The target is pyruvate formate lyase II activase from Enterobacteriaceae, or possibly one domain of it: MARACDEVLFDLKIMDAERAREVINMNLPRVLENLRLLVSEGITVIPRLPLIPGFTLNAENLQCALTLLRSLGIKQVHLLPFHQYGEPKYRLLGKSWMMKDIPAPSVQEIALFREMAEQAGFQVTTGG

Our starting design is a minibinder of 64 residues: QRRRFRDFFEDFVRFFRRRPKDGDDDPPTFTFYFDGVNFTVRLTRRSRRALRLLAVLRRILRNA

Structure prediction before any mutation:
Amino acid sequence: MARACDEVLFDLKIMDAERAREVINMNLPRVLENLRLLVSEGITVIPRLPLIPGFTLNAENLQCALTLLRSLGIKQVHLLPFHQYGEPKYRLLGKSWMMKDIPAPSVQEIALFREMAEQAGFQVTTGG
Amino acid sequence: QRRRFRDFFEDFVRFFRRRPKDGDDDPPTFTFYFDGVNFTVRLTRRSRRALRLLAVLRRILRNA
């Protein structure tokens, strides 16, 4: 069945407002307000949640994001497992050395986090 | 970032003015950066909702 609808994919990387401003200059409260506006206007929104070891590959961070997204009525998420060749922007900033040796998450870790999101009631897509 | 939104809007209008062809299988996509966030928008060529989406996105970009 083809879905003839407009979609907005939204990267939700860091749930701590202070760290989000520090690491990627993200205004988390304003991002959340914009998500609420999109959803309230009936726009299909699909959040993309990166799984980065040492940063977002973290059960507490995922649960926080899922709880917030469910409260907004969002029913779909994309999980984006980290790998070095997929995120070249991390290499261009002074923070690239922090990401230099981060491995991709294991298949077991990805499956665990996928199961967490499914049990929270989401339709889950893994990868881009 | 008005320049990036203007470019998106111009591309959007261009896609709506074109008639579909047999080789046009992929829906158009656009990417914006705003407030450190990647927006990726997938449009249908003739969706009334696409105009509503653009109006909402313009409001978000203008008010931020």

The site has three parts: the target's strand from E7 to D11, the loop before it ending in D6, and a helix running from R30 to E41. The binder pairs its second strand with the target's strand, sets a loop against D6, and lays its second helix along the target's helix. Nothing here is measured in a lab; every structure and outcome is computed. Replacements are always in the binder, and each variant is made from, and compared with, the best design so far.

We begin with D35G/T40I. Loop residue D35 forms a salt bridge with target R30, and strand residue T40 makes a backbone hydrogen bond with target L9. Following these replacements, predicted binding is enhanced, and we keep both. I40 preserves the backbone bond, G35 gives up the bridge, and binder F34 now packs on target R30, V31 and N34. Glycine may let the loop settle closer, though either replacement could be responsible.

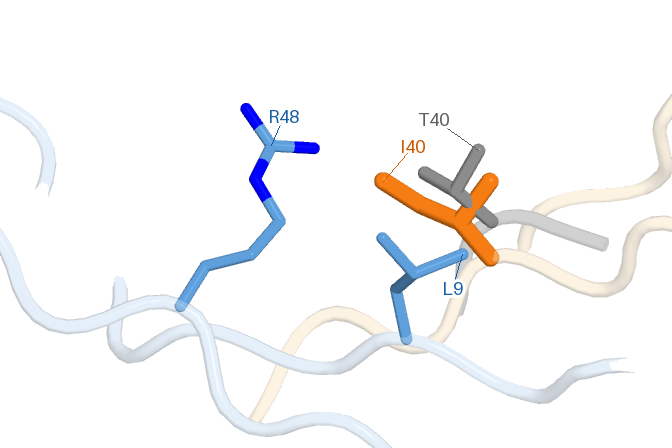
T40I beside target L9 and R48, with the old side chain gray, the new one orange and target residues blue. Dashes in these pictures mark polar contacts in a single prediction; the discussion ignores those that don't recur across predictions.

Next is V37P/S47G. Strand residue V37 packs on target F10 and V31, while loop residue S47 hydrogen-bonds to target D6. In this variant, the modelled hold is weaker, with no reliable placement of the binder. Proline lacks the backbone NH used in strand pairing, and glycine has no hydroxyl to offer D6, so both are suspects.

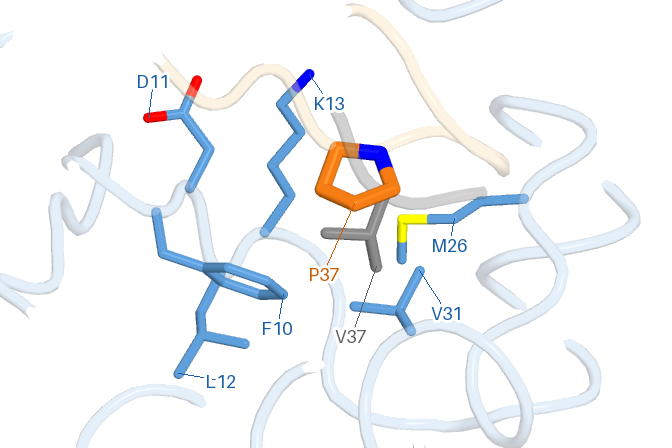
V37P among target F10, D11, L12, K13, M26 and V31.

In V41F/L43A, strand residue V41 only grazes target E7 and V8, and loop residue L43 packs on target D6. With this pair, affinity is expected to fall sharply. The binder's position becomes uncertain; perhaps the ring crowds the paired strands while alanine leaves a gap.

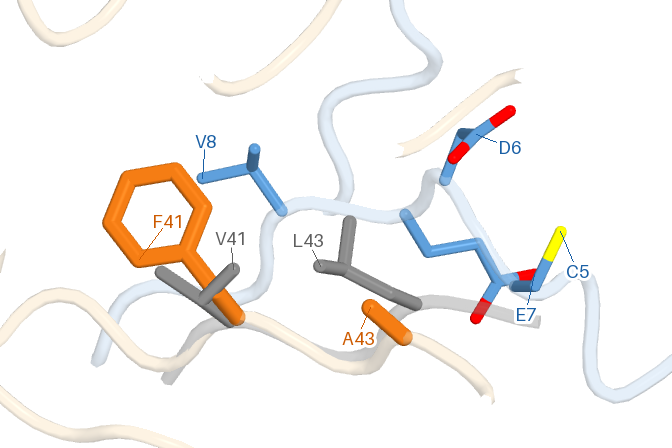
V41F and L43A near target C5, D6, E7 and V8.

L43N/L53W changes that same leucine, along with L53, which packs from the helix onto target V8 and I43. The predicted effect on binding is negative, and no dependable complex emerges. Asparagine is polar and tryptophan bulky, so either might disturb close hydrophobic packing.

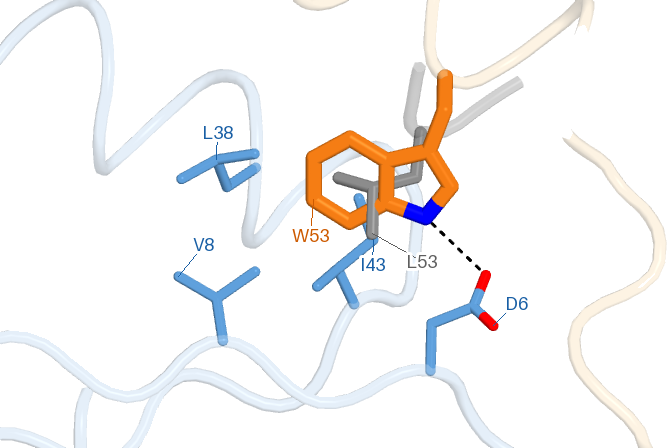
L53W with target D6, V8, L38 and I43.

I40T/L57Y restores the threonine opposite target L9 and changes a helix leucine that has no steady target contact. This variant is classed as strongly reducing predicted affinity, and its docking is unresolved. Threonine was tolerated in the starting design, so tyrosine may be upsetting the binder's own packing.

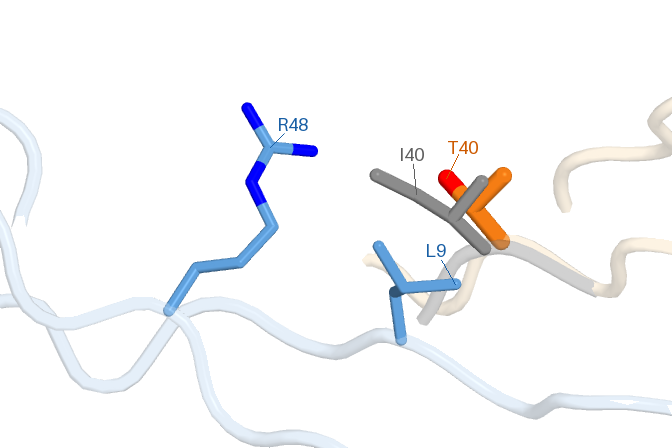
I40T next to target L9 and R48.

Now consider V41A/R59Q. V41 brushes target E7 and V8, and helix residue R59 just reaches target L37. After these replacements, computed binding is reduced, without a trustworthy pose. Such light contacts do not explain the loss, though V41 may support the fold.

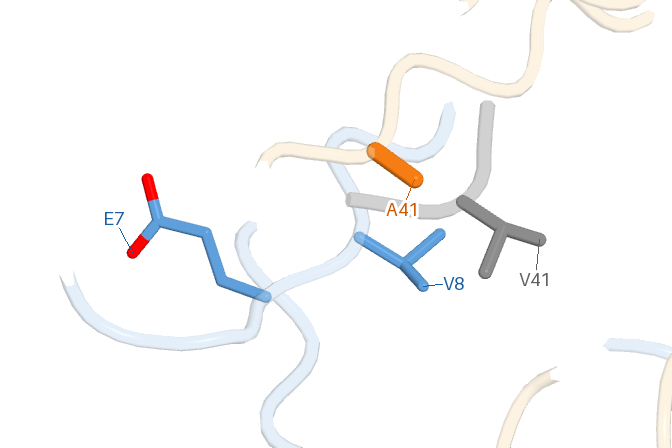
V41A beside target E7 and V8.

R45M/L53H alters a loop arginine with no lasting target contact and the leucine resting on target V8 and I43. Here the predicted hold is much weaker. We have no clear complex to inspect, but polar histidine seems a poor partner for those hydrophobic side chains.

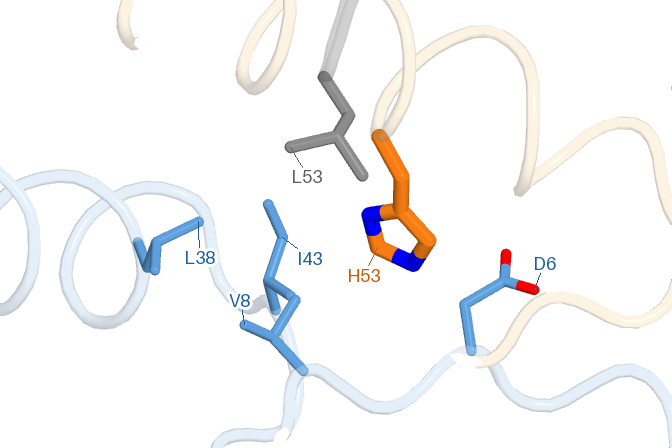
L53H near target D6, V8, L38 and I43.

We turn to F39I/R52K. Strand residue F39 packs on target F10 and L35, and helix residue R52 forms a salt bridge with target E41. Affinity is predicted to increase, and both replacements go forward. I39 still packs on target F10, while K52 keeps the bridge, packs on target E41 and bonds to its backbone. Binder G36 and N38 gain hydrogen bonds with target K13 and D11, respectively. The smaller isoleucine may let the strands close up, although lysine's share cannot be separated.

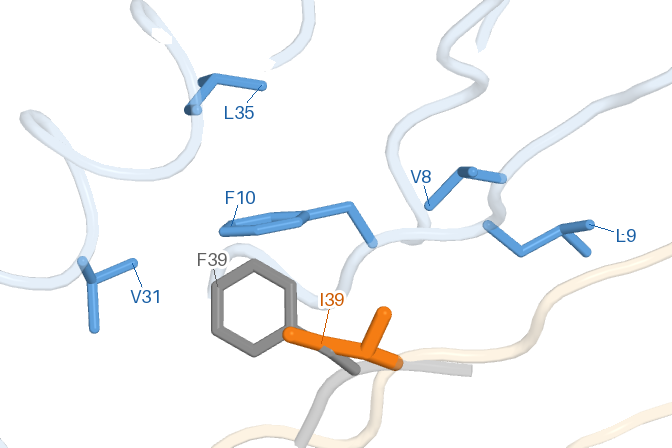
F39I among target V8, L9, F10, V31 and L35.

In N38R/L43T, strand residue N38 has backbone and side-chain hydrogen bonds to target D11, while L43 packs on target D6 and bonds through its backbone to target R3. The computed effect is strongly negative, leaving the binding geometry in doubt. Arginine complements aspartate in charge, but may be too long to reproduce asparagine's bonds; losing the leucine could also matter.

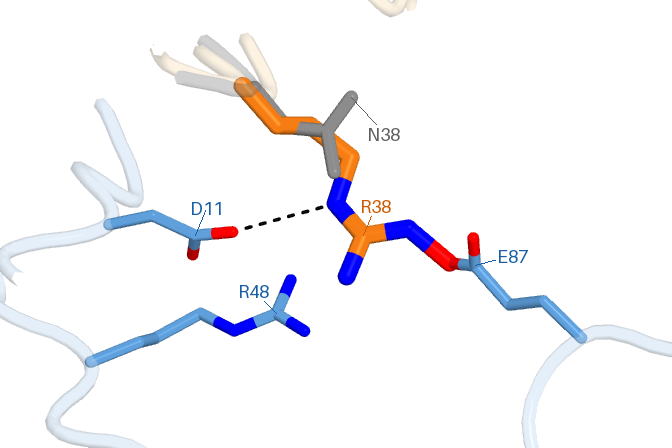
N38R with target D11, R48 and E87.

Then comes I40M/A50L. I40 now packs on target L9 and R48 besides its backbone bond, and helix residue A50 lightly meets target D6. The prediction classes this pair as greatly lowering affinity, with no settled pose. Methionine lacks the beta branching that favors strands, and leucine may not fit in alanine's space.

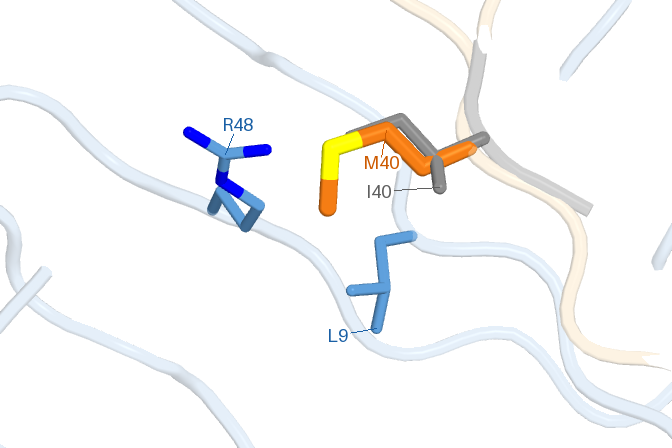
I40M against target L9 and R48.

I40V/R42E changes that isoleucine and a nearby strand arginine. R42 packs on target R3, E7 and L9, and makes both a backbone bond and a salt bridge with E7. Following this change, modelled binding is greatly reduced and the complex is poorly defined. Glutamate would plausibly repel target E7, while valine offers less packing surface.

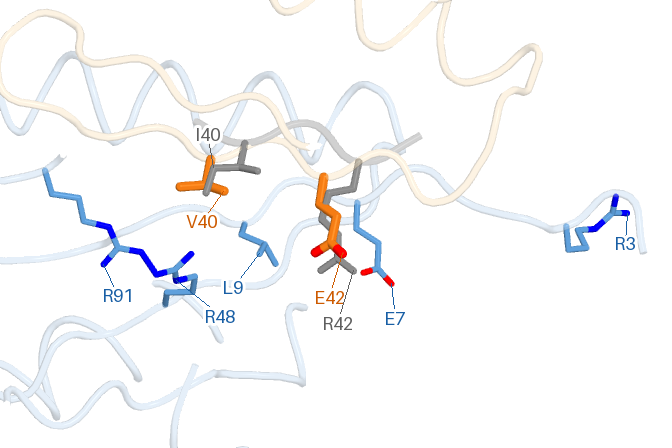
R42E and I40V with target R3, E7, L9, R48 and R91.

V37I/R42K revisits that arginine, together with V37, now resting on target D11 and V31. The binder's expected hold is far weaker, and it cannot be placed with confidence. Lysine keeps the charge, so either arginine's reach and shape matter, or position 37 has little spare room.

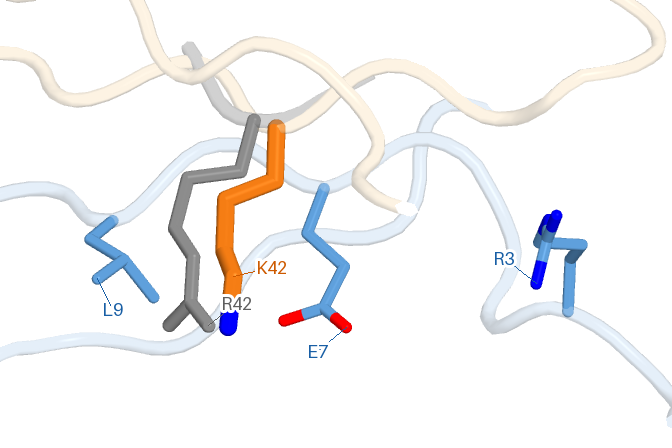
R42K near target R3, E7 and L9.

R59Q/I60P lies in the helix, where R59 now packs on target L37 and bridges to E41, and I60 packs on target N34 and L38. Affinity is predicted to drop steeply, with no credible pose. Proline probably disrupts the helix, and glutamine cannot form the salt bridge.

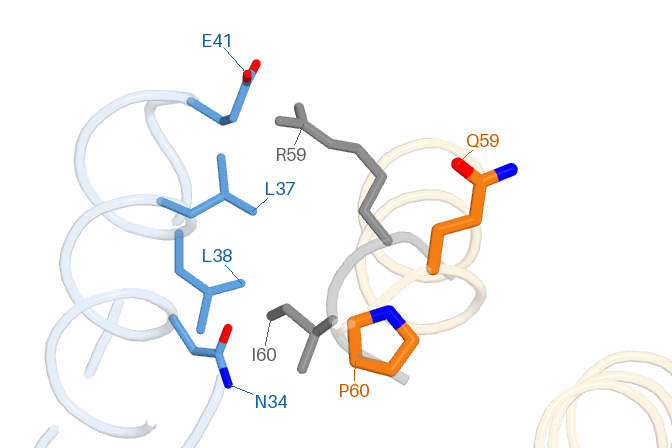
I60P and R59Q, laid onto the earlier design's pose, with target N34, L37, L38 and E41.

In D26W/V56L, loop residue D26 forms a salt bridge with target R3, and helix residue V56 packs on target L37, L38, E41 and I43. The modelled effect is strongly negative, and the binder's placement is unclear. Tryptophan removes a charge pair and adds bulk, but this variant alone cannot apportion the loss.

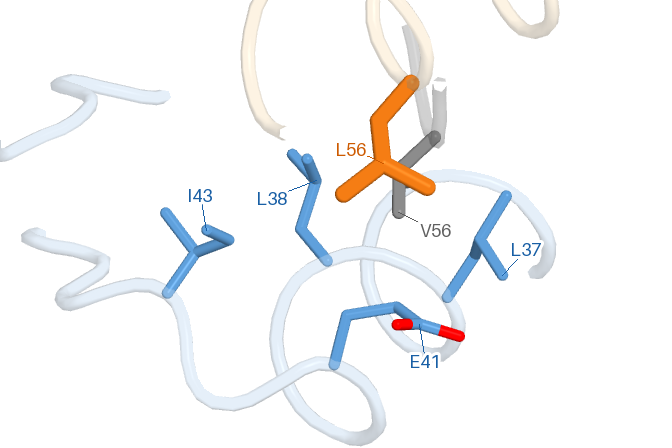
V56L with target L37, L38, E41 and I43.

L43M/L53V replaces the leucines facing target R3 and D6, and target V8 and I43, respectively. This variant falls in the class of large predicted losses, without a convincing complex. Both new residues are hydrophobic, suggesting that shape also matters at one or both positions.

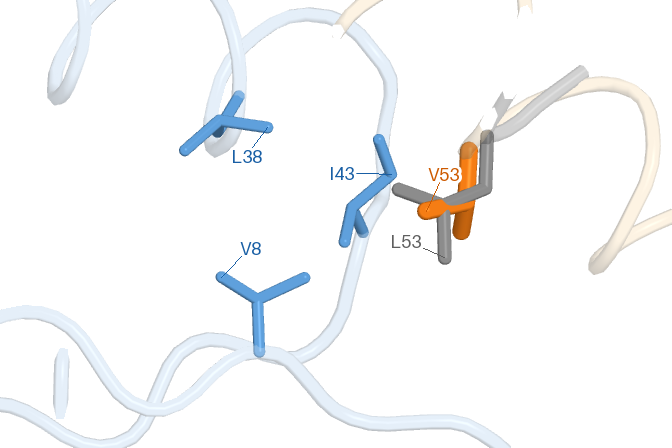
L53V beside target V8, L38 and I43.

Next, F8T/T44S. F8, in the first helix, has no steady target contact; loop residue T44 packs on target R3 and C5 and hydrogen-bonds to D6. With these replacements, predicted binding is enhanced, so we carry them forward. S44 keeps the bonds to target D6, and the backbones of binder R49 and N63 gain bonds to target D6 and R30, respectively. Serine may fit the loop more easily, though T8, still without a steady contact, could act through the fold.

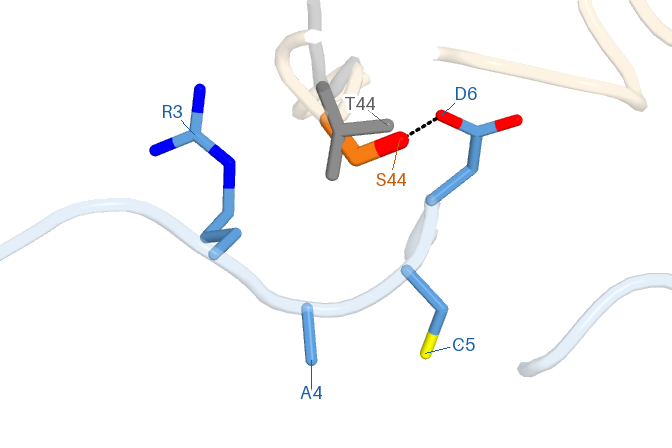
T44S with target R3, A4, C5 and D6.

L43K/R59H changes the leucine on target D6 and the arginine on target L37 and E41. In this variant, the computed hold is weaker. K43 hardly reaches target D6, which also loses hydrogen bonds from binder S44 and R49. H59 still packs on target L37 but forms no salt bridge. Opposite charge at position 43 seems no substitute for leucine's fit.

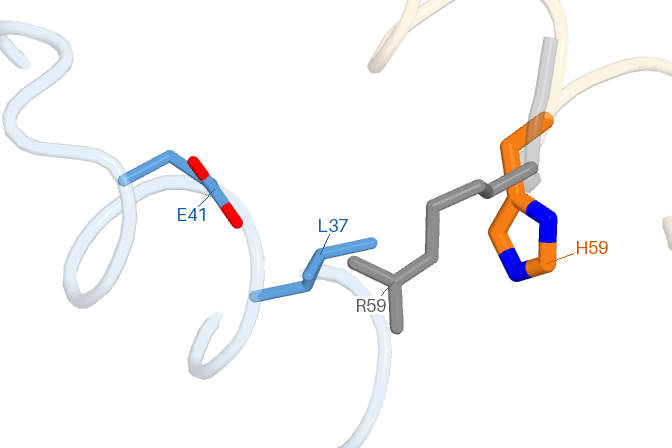
R59H near target L37 and E41.

In R49M/V56L, loop residue R49 bonds to target D6 through its backbone, and V56 sits on target L37, L38, E41 and I43. Affinity is expected to rise, and we keep the pair. M49 retains its backbone bond and adds packing on target D6 and I43, which plausibly suits an uncharged side chain. L56 keeps valine's partners, while binder D26 and P27 gain contacts around target R3. Since V56L is accommodated here, D26W looks the likelier cause of the earlier loss, although the background differs.

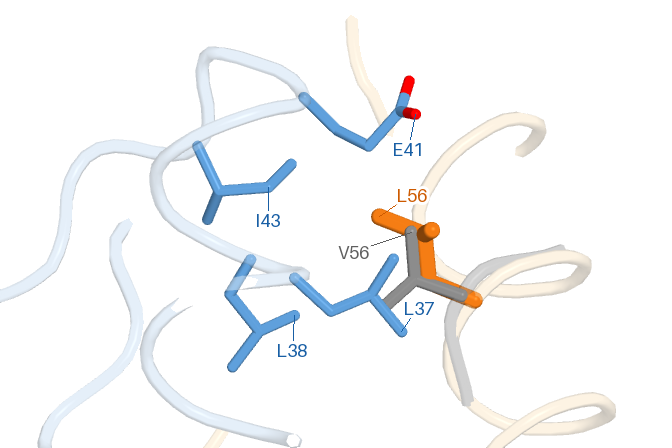
V56L against target L37, L38, E41 and I43.

In L43T/I60M, L43 contacts target R3 and D6, and I60 packs on target N34. The predicted effect is negative. T43 gains a hydrogen bond to target D6, and M60 packs on target N34 and L38, but binder residues 26, 27 and 43 lose contacts around target R3. Leucine may be helping to organize these loops.

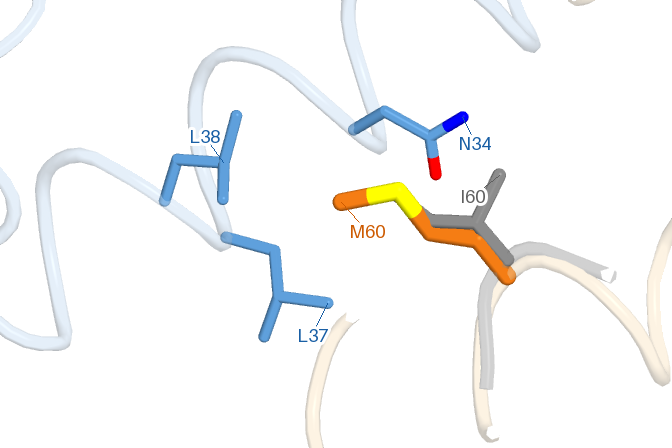
I60M with target N34, L37 and L38.

The best design overall therefore carries F8T/D35G/F39I/T40I/T44S/R49M/R52K/V56L. It has a confidently modelled interface and is predicted to bind far better than the start.

Its sequence is: QRRRFRDTFEDFVRFFRRRPKDGDDDPPTFTFYFGGVNIIVRLSRRSRMALKLLALLRRILRNA

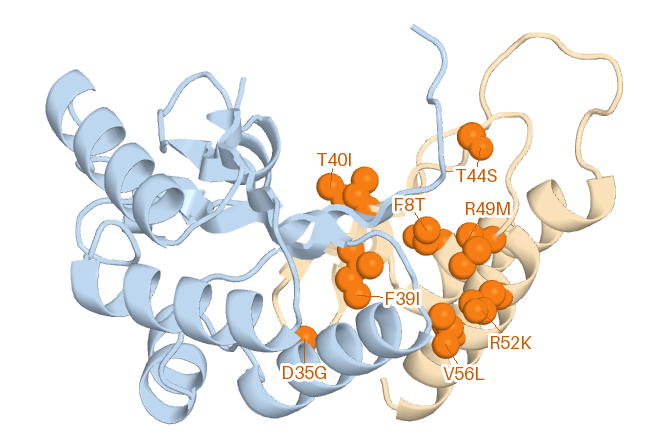
The whole final complex, with the target pale blue, the binder pale orange and side chains that differ from the start as orange spheres.

So what does this target want? Because replacements came in pairs, individual preferences remain inferences. The predictions favor a strand paired with target E7, L9 and D11, bearing beta-branched hydrophobic residues at binder positions 37, 39 and 40, asparagine at 38 and arginine at 42, with glycine at 35 leading into it. Around target D6, they favor backbone hydrogen bonds, small hydroxyl side chains at binder 44 and 47, and leucine at 43, with D26 nearby for target R3. Against the target's helix and I43, they favor hydrophobic M49, L53, L56 and I60 on the binder, and positive K52 and R59 near target E41.

They disfavor proline in the binding strand or helix, a negative charge facing target E7, and large aromatics at binder 26, 41, 53 or 57. Even conservative changes deserve caution: every variant that replaces binder V37, V41, R42, L43 or L53 is predicted to bind less well.